Designing a minibinder against an HK97 gp10 family phage protein

This site posed the problem of covering two kinds of surface with one small protein: a strand, with backbone groups able to form hydrogen bonds, and helices that mixed greasy side chains with charged and polar ones. The target was an HK97 gp10 family phage protein from a marine sediment metagenome, possibly a single domain of it. However plausible they seem, the structures and binding effects described here were all predicted, never measured.

Target sequence: MIPRNIMFRIANALRNELFFAFPVRGTDLKNSINVEPTEKGIVISMLEYGRYVEFGSNPHVIEPKDKKALKFEVGGETVIVKKVWHPGVRPTYFVRNTILNKLPGIIQRELAR

Starting binder sequence: MEFFLPKKSFKLTKKEAEEKLKKLKKEAKKVTKKGEHPKGMTLYEAQIDEKTFVDVYVFSLKNEAIIIFLTPLKN

Predicted starting complex, target first:
């Protein structure tokens, strides 16, 4: 059984590795990355867009749900469009690769302390 | 929001880990080894159905194992 204090240190180290492995510009998604121990394991959480960074997305059209137009800002200017073409993204697998390549060393190090 | 649902991430005896892996291989449509780390971790990808995949990390200690199940969210 891994003691609770060691589990917290493992979770914090993994969070740091995920933070530094994060492959995309922008701070909101990166700063949303969190790792918390639970009674039965570790939970990794982040904003919804994180799934697209990990697994990629196909090209698609974004349409407003409850409004006639989408509103967003570019360079401080407001842009209003009826719908937006999103070109998709390639998968990065930054979570998968970080767990596979970094977590074993984290566990061994924290158990040795 | 939880991005991944690792409810199956837990510390097991070696026997319990082997039983979970055996059950996964029987129930999944396909289980593929995707990688390993020399410090004792192996990554499997389990295809549950045509569109559903689960990453399974098995980290082996002496007489114990840690198994992490990560369920990808749909697009």
């Amino acid at each position: 059984m891994i003691p609770r204090n060691i589990m917290f240190r493992i979770a914090n180290a993994l969070r740091n590795e995920l933070f530094f492995a994060f492959p995309v510009r922008g701070t909101d998604l990166k700063n949303s990355i969190n790792v918390e121990p639970t009674e039965k394991g570790i939970v990794i959480s982040m904003l919804e867009y994180g799934r697209y960074v990990e697994f990629g997305s196909n090209p698609h059209v974004i349409e407003p749900k409850d409004k006639k137009a989408l509103k967003f800002e570019v360079g401080g200017e407001t842009v209003i469009v009826k719908k937006v073409w999103h070109p998709g993204v390639r998968p990065t697998y930054f979570v998968r690769n970080t767990i596979l390549n970094k977590l074993p060393g984290i566990i061994q190090r924290e158990l040795a302390r | 929001m939880e991005f991944f649902l690792p409810k199956k991430s837990f510390k097991l005896t070696k026997k319990e880990a082997e039983e979970k892996l055996k059950k996964l291989k029987k129930e999944a449509k396909k289980v593929t080894k995707k990688g390993e780390h020399p410090k004792g971790m192996t990554l499997y990808e389990a295809q549950i159905d045509e569109k559903t995949f689960v990453d399974v990390y098995v980290f082996s200690l002496k007489n114990e194992a840690i198994i992490i199940f990560l369920t990808p969210l749909k697009n």

The 75-residue binder initially laid its first strand near target V43, E48 and F55, while its third and fourth strands faced the target's helical stretch from R96 to I107. Each variant was made from the best design so far and compared with it. Mutations always refer to the binder.

The first variant, M1->F with K39->Q, ranked about the same as the start. Binder M1 had rested against target E48, whereas the phenylalanine also reached M46, G50, R51 and F55 and made main-chain hydrogen bonds to M46 and E48. Binder position 39, in a loop, only grazed the target with either side chain. The wider contact brought no evident gain, and neither mutation was kept.

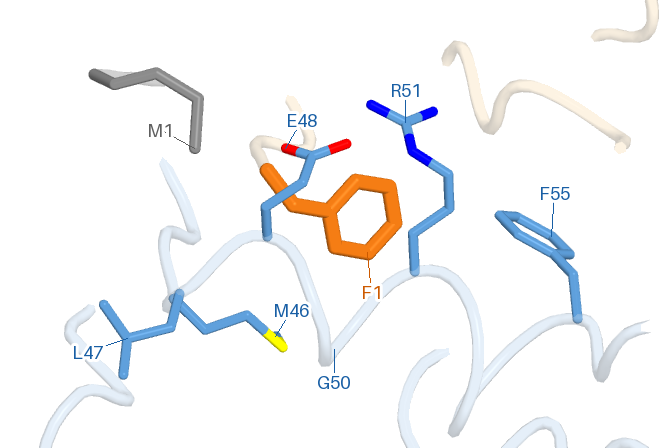
M1->F near target M46, E48, R51 and F55, with the old binder laid onto the new pose; in close-ups, old side chains are gray, new ones orange and target residues blue. In every panel, a dashed line is a polar contact in that particular model; the text counts only contacts that most of the models share.

For L43->P with F59->E, the predicted effect was negative, and the binder could not be placed reliably. Binder L43 had leaned on target R96, and binder F59 on target P104 and I107. Proline can disrupt a strand, and glutamate is costly to bury against hydrocarbon, so either might have been responsible.

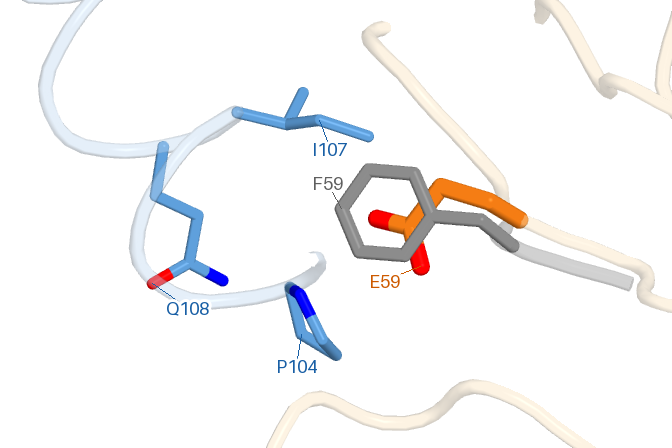
F59->E near target P104, I107 and Q108, with the variant laid onto the earlier pose.

Combining F3->Y and I66->M left computed binding essentially unchanged. Binder F3 had touched target F55; the tyrosine instead lay against I44 and V95 and paired its backbone with I44. On the binder's fifth strand, methionine settled against target I107, which isoleucine had only brushed. The starting design stayed in place.

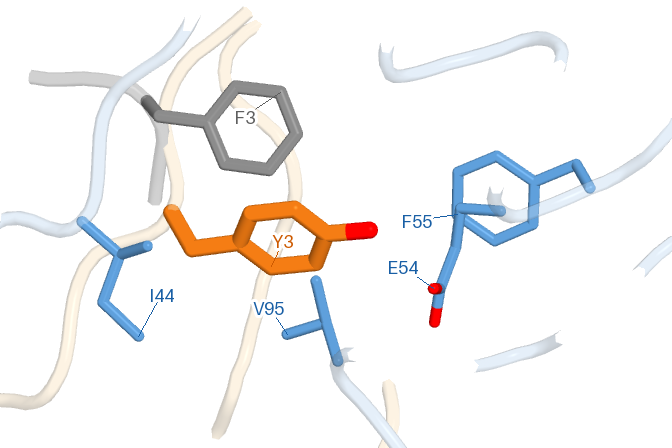
F3->Y near target I44, F55 and V95, with the old binder laid onto the new pose.

The variant carrying K39->Y and E45->R ranked far lower, with no dependable model of the complex. Binder K39 had been marginal, near target G105 and Q108, but binder E45 had formed a salt bridge with target R96. Arginine there would face another positive charge, a plausible cause, though it was not tested alone.

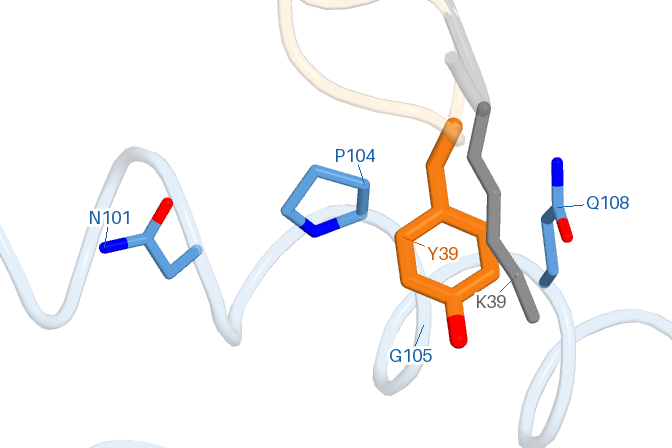
K39->Y near target P104, G105 and Q108, with the variant laid onto the earlier pose.

With F4->Y and M41->F, computed binding went down. Binder F4 had only skimmed target V43, while binder M41, on the third strand, had nestled against target L100 and P104. Both replacements added bulk, but the variant's placement was too uncertain to show whether either caused trouble.

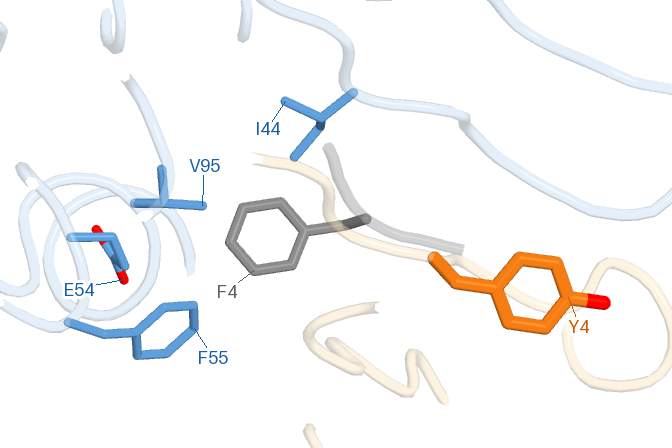
F4->Y with target I44, E54, F55 and V95, the variant laid onto the earlier pose.

Y57->F together with F59->L was expected to give a stronger binder and became the best design so far. These fourth-strand residues kept their target partners: R96, I99 and L100 for position 57, and P104 and I107 for position 59. Removing a hydroxyl may have suited the greasy surroundings, or leucine may have fitted more comfortably than a ring. The unchanged contacts could not decide between these readings.

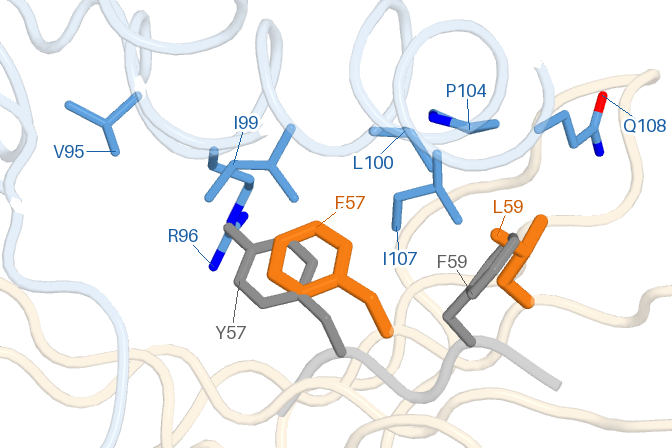
Y57->F and F59->L with target R96, I99, L100, P104 and I107.

The predicted effect of F10->L with L59->V was strongly negative. In a binder loop, leucine retained the contact F10 had with target I2 and added M7. Valine at binder position 59 still met target P104 but lost I107, perhaps because it was too short. Hydrogen bonds from binder H37 to target N101 and from binder K39 to target Q108 also disappeared.

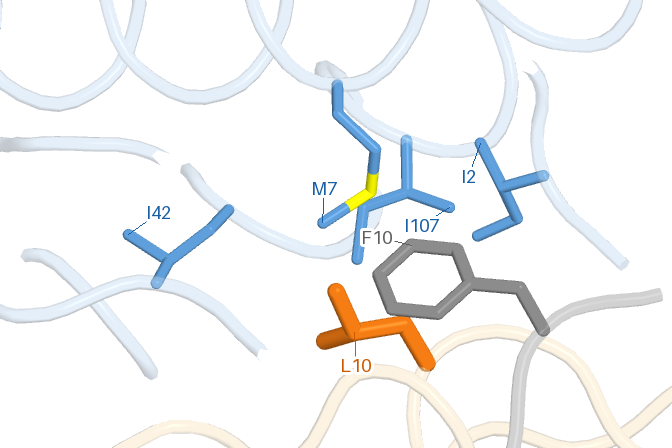
F10->L with target I2, M7, I42 and I107.

E2->K paired with F3->Y ranked higher, and both were carried forward. Binder E2 had touched target V43 and S45; lysine kept only S45. The tyrosine preserved the backbone pairing with target I44 and the contacts with I44 and V95, but gave up M46, E54 and F55. Elsewhere, binder F10 gained target I107. These shifts did not clearly explain the improvement. Since F3->Y had been in an earlier neutral variant, the lysine or the new background may have mattered.

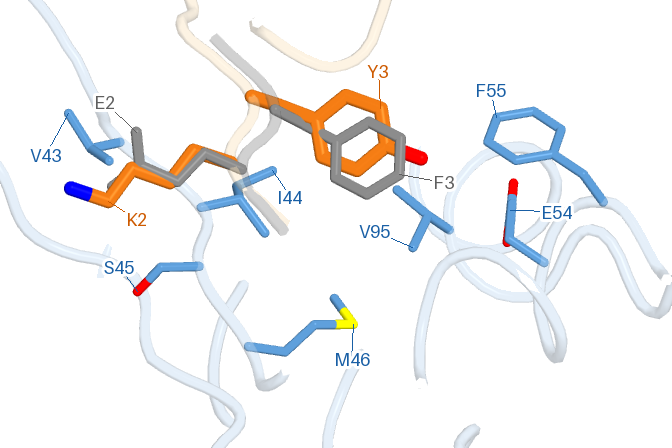
E2->K and F3->Y with target V43, I44, S45, F55 and V95.

Computed binding fell with Y3->P and L59->I, and the binder adopted a different pose. Proline, which lacks the amide hydrogen used in strand pairing, lost the bond binder Y3 had made to target I44 and found no lasting partner. Isoleucine at binder position 59 met target I99 in place of P104 and I107. Both parts of the interface had changed, so the cause remained shared or uncertain.

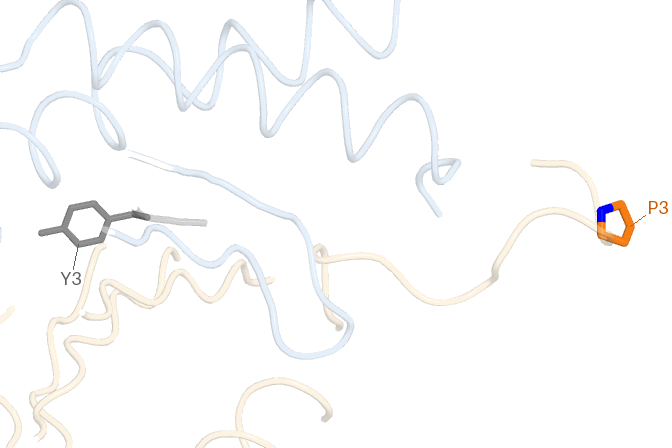
Y3->P, with the old binder laid onto the new pose and no target residue close enough to draw.

F4->L with K7->R made no appreciable difference to the ranking and was set aside. Leucine lay against target K40 and G41, as phenylalanine had. In the binder's loop, arginine retained the lysine's contact with target M1 and backbone bond to K40, adding contact with M7, a hydrogen bond to the I2 backbone and a salt bridge with E39. It also approached target R4, whose like charge may have offset those gains.

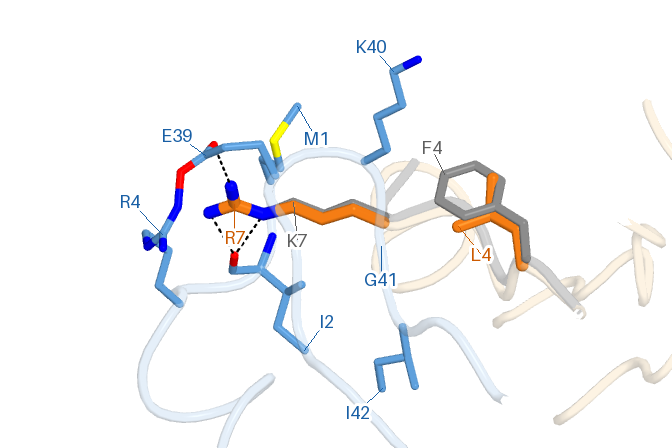
K7->R and F4->L with target M1, I2, R4, E39, K40 and G41.

The predicted effect of K39->Y with M41->F was neutral. Binder K39 had touched target P104 and G105 and made a backbone hydrogen bond to Q108, whereas tyrosine held no persistent contact. Phenylalanine at binder position 41 covered the same target I99, L100 and P104 as methionine. Binder H37 lost its bond to target N101, but new hydrophobic contacts, including binder F10 with target I10 and I42, may have compensated. Neither mutation was retained.

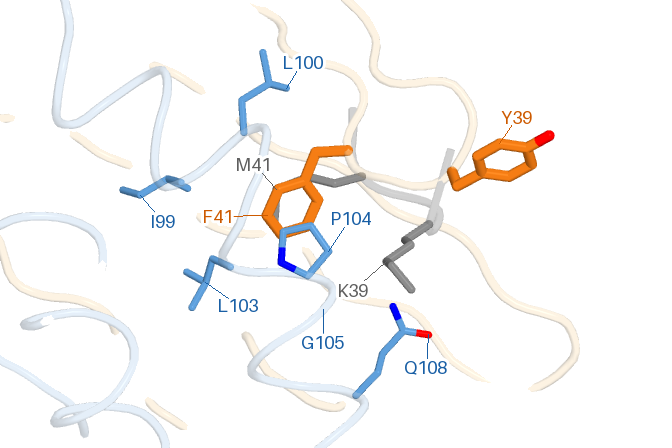
M41->F and K39->Y with target I99, L100, P104, G105 and Q108.

M1->W with H37->F was expected to make a much weaker binder. Tryptophan kept the target partners of binder M1 and spread onto E54, F55 and V95, though the main-chain bond to E48 was lost. On the binder's second strand, phenylalanine touched target L100 but could not reproduce the histidine's hydrogen bond to the N101 backbone. Binder K39 also lost its bond to target Q108. Added greasy surface apparently did not repay the polar losses.

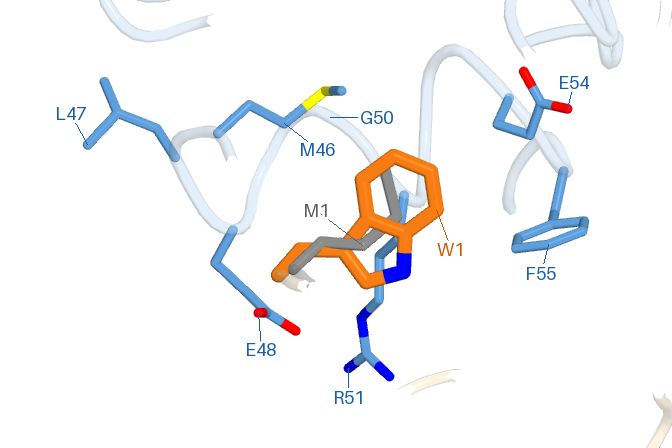
M1->W with target M46, E48, G50, R51, E54 and F55.

Introducing E45->W and F57->Q sent computed binding sharply down and left the pose unresolved. Tryptophan removed the charge with which binder E45 had paired with target R96. Glutamine put a polar amide where binder F57 had covered target R96, I99 and L100. Either mismatch could account for the decline.

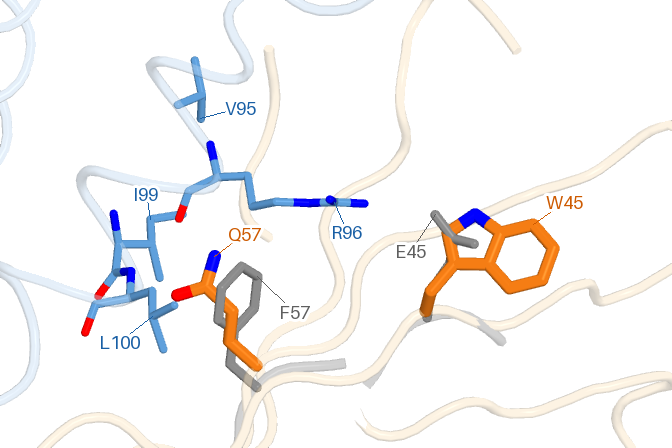
F57->Q and E45->W near target R96, I99 and L100, with the variant laid onto the earlier pose.

The K7->Y and F10->L variant ranked lower. Tyrosine left target M1 for M7 and the stretch from T38 to I42, keeping the backbone bond to K40 and adding a hydrogen bond to the T38 backbone. Leucine at binder position 10 held target M7 but lost I2 and I107. The phenylalanine's reach may have been worth more than the tyrosine's new contacts.

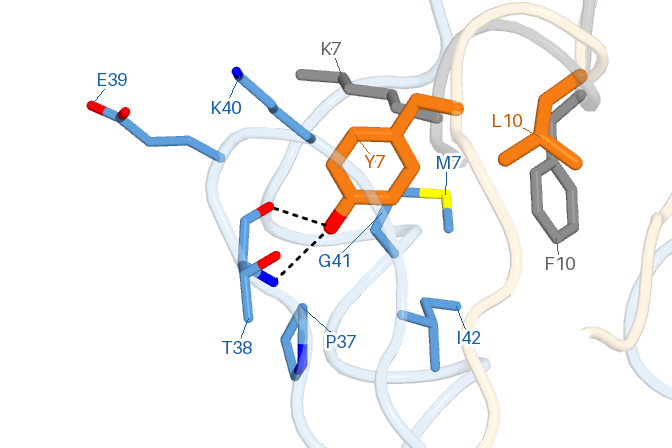
K7->Y and F10->L with target M7 and T38 through I42.

For F4->L with K11->E, the predicted effect was positive, making this the best design so far. Binder position 4 stayed against target K40 and G41, and loop position 11 against target M1, while binder Y3 lost some contact, so the contacts offered no explanation. Glutamate might have suited the positive charge of the target's amino terminus and R4, although no such salt bridge appeared. F4->L had been neutral alongside K7->R, which hinted at a role for the glutamate without isolating it.

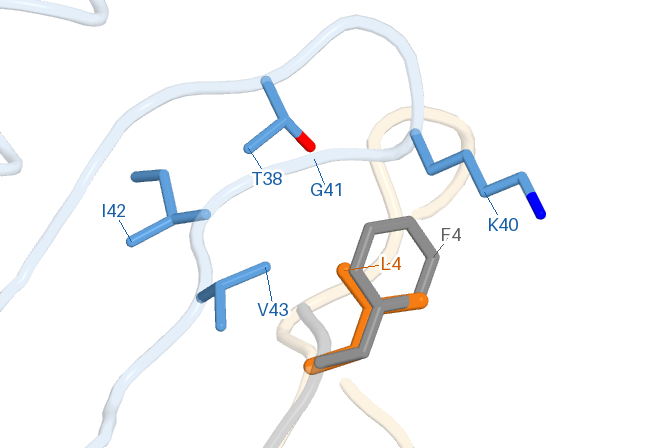
F4->L with target K40, G41, I42 and V43.

Computed binding dropped steeply with F10->I and G35->N. Binder F10 had rested on target I2 and M7, which the shorter, branched isoleucine only grazed. Asparagine on the binder's second strand made fuller contact with target L100 than glycine had, yet binder L43 lost that residue, and the bonds to target N101 and Q108 vanished. Poorer filling at position 10 or crowding at 35 could have been involved.

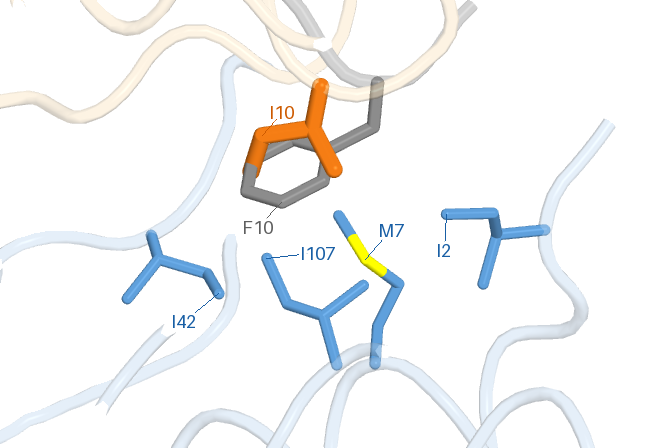
F10->I with target I2, M7, I42 and I107.

E11->M with M41->F ranked much lower. Methionine at binder position 11 added target I2 to M1 but removed the negative charge. Phenylalanine at 41 added target L103 to I99, L100 and P104, while binder L59 lost P104 and the bonds to target N101 and Q108 broke. The ring may have nudged its neighbours away, but it had been tolerated alongside K39->Y, so the lost glutamate was also a suspect.

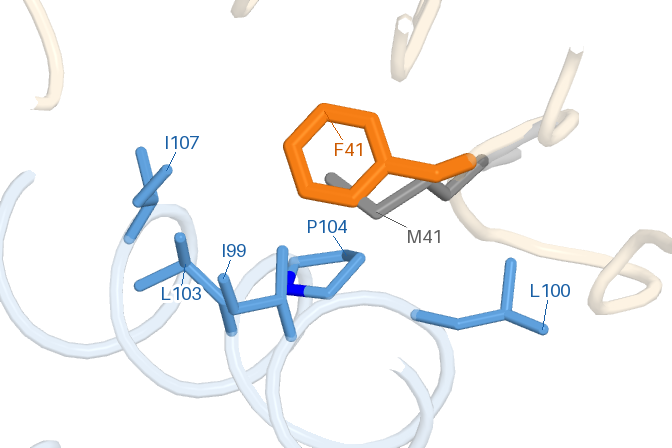
M41->F with target I99, L100, L103 and P104.

The F57->V and E64->D variant was expected to be a far weaker binder, and its position on the target was uncertain. Binder E64, in a loop, had scarcely reached target L111, whereas binder F57 had spanned target R96, I99 and L100. Shrinking that central ring seemed the likelier cause, though the two mutations were not separated.

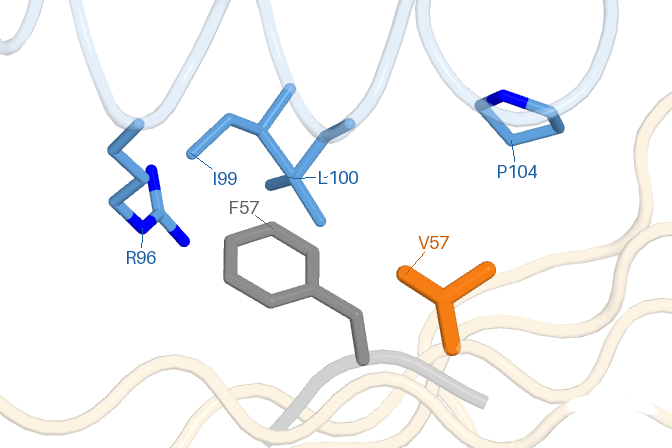
F57->V near target R96, I99, L100 and P104, with the variant laid onto the earlier pose.

The best design overall carried E2->K, F3->Y, F4->L, K11->E, Y57->F and F59->L. It ranked far higher than the start, and its interface was predicted with confidence.

Final binder sequence: MKYLLPKKSFELTKKEAEEKLKKLKKEAKKVTKKGEHPKGMTLYEAQIDEKTFVDVFVLSLKNEAIIIFLTPLKN

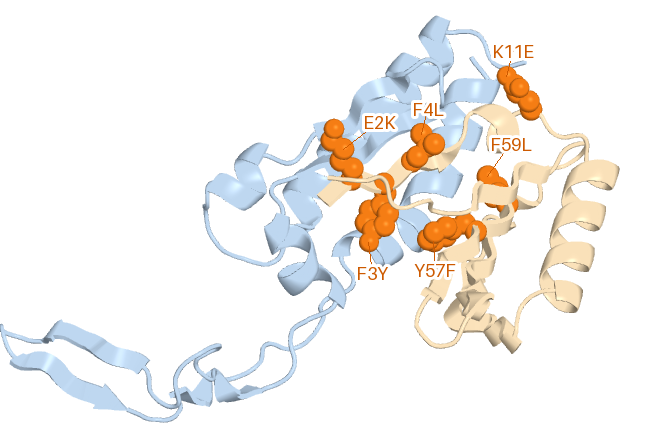
The whole final complex, with the target pale blue, the binder pale orange and the side chains that differ from the start as orange spheres.

The predictions favored a binder that held both the target's strand and its helical face. Binder M1, Y3, L5 and K7 paired backbones with target M46, I44, I42 and K40, respectively, so that stretch called for residues compatible with strand pairing. Next to it, the preferred design had lysine at binder position 2, leucine at 4, glutamate at 11 and phenylalanine at 10, against target I2 and M7. Every variant with a smaller residue at 10 ranked lower.

On the helical face, the predictions favored phenylalanine at binder position 57 and leucine at 59, flanked by M41 and L43, covering target I99, L100, P104 and I107. Acidic side chains at binder positions 45 and 55 paired with target R96. Bonds from binder H37 and K39 to target N101 and Q108 seemed worth preserving, although one variant lost both without penalty.

Because mutations came in pairs, the cautions were inferences. The predictions argued against proline in the contacting strands, loss of the acid at binder position 45, polar or short branched residues at 57 and 59, and larger side chains chosen merely to touch more of the target.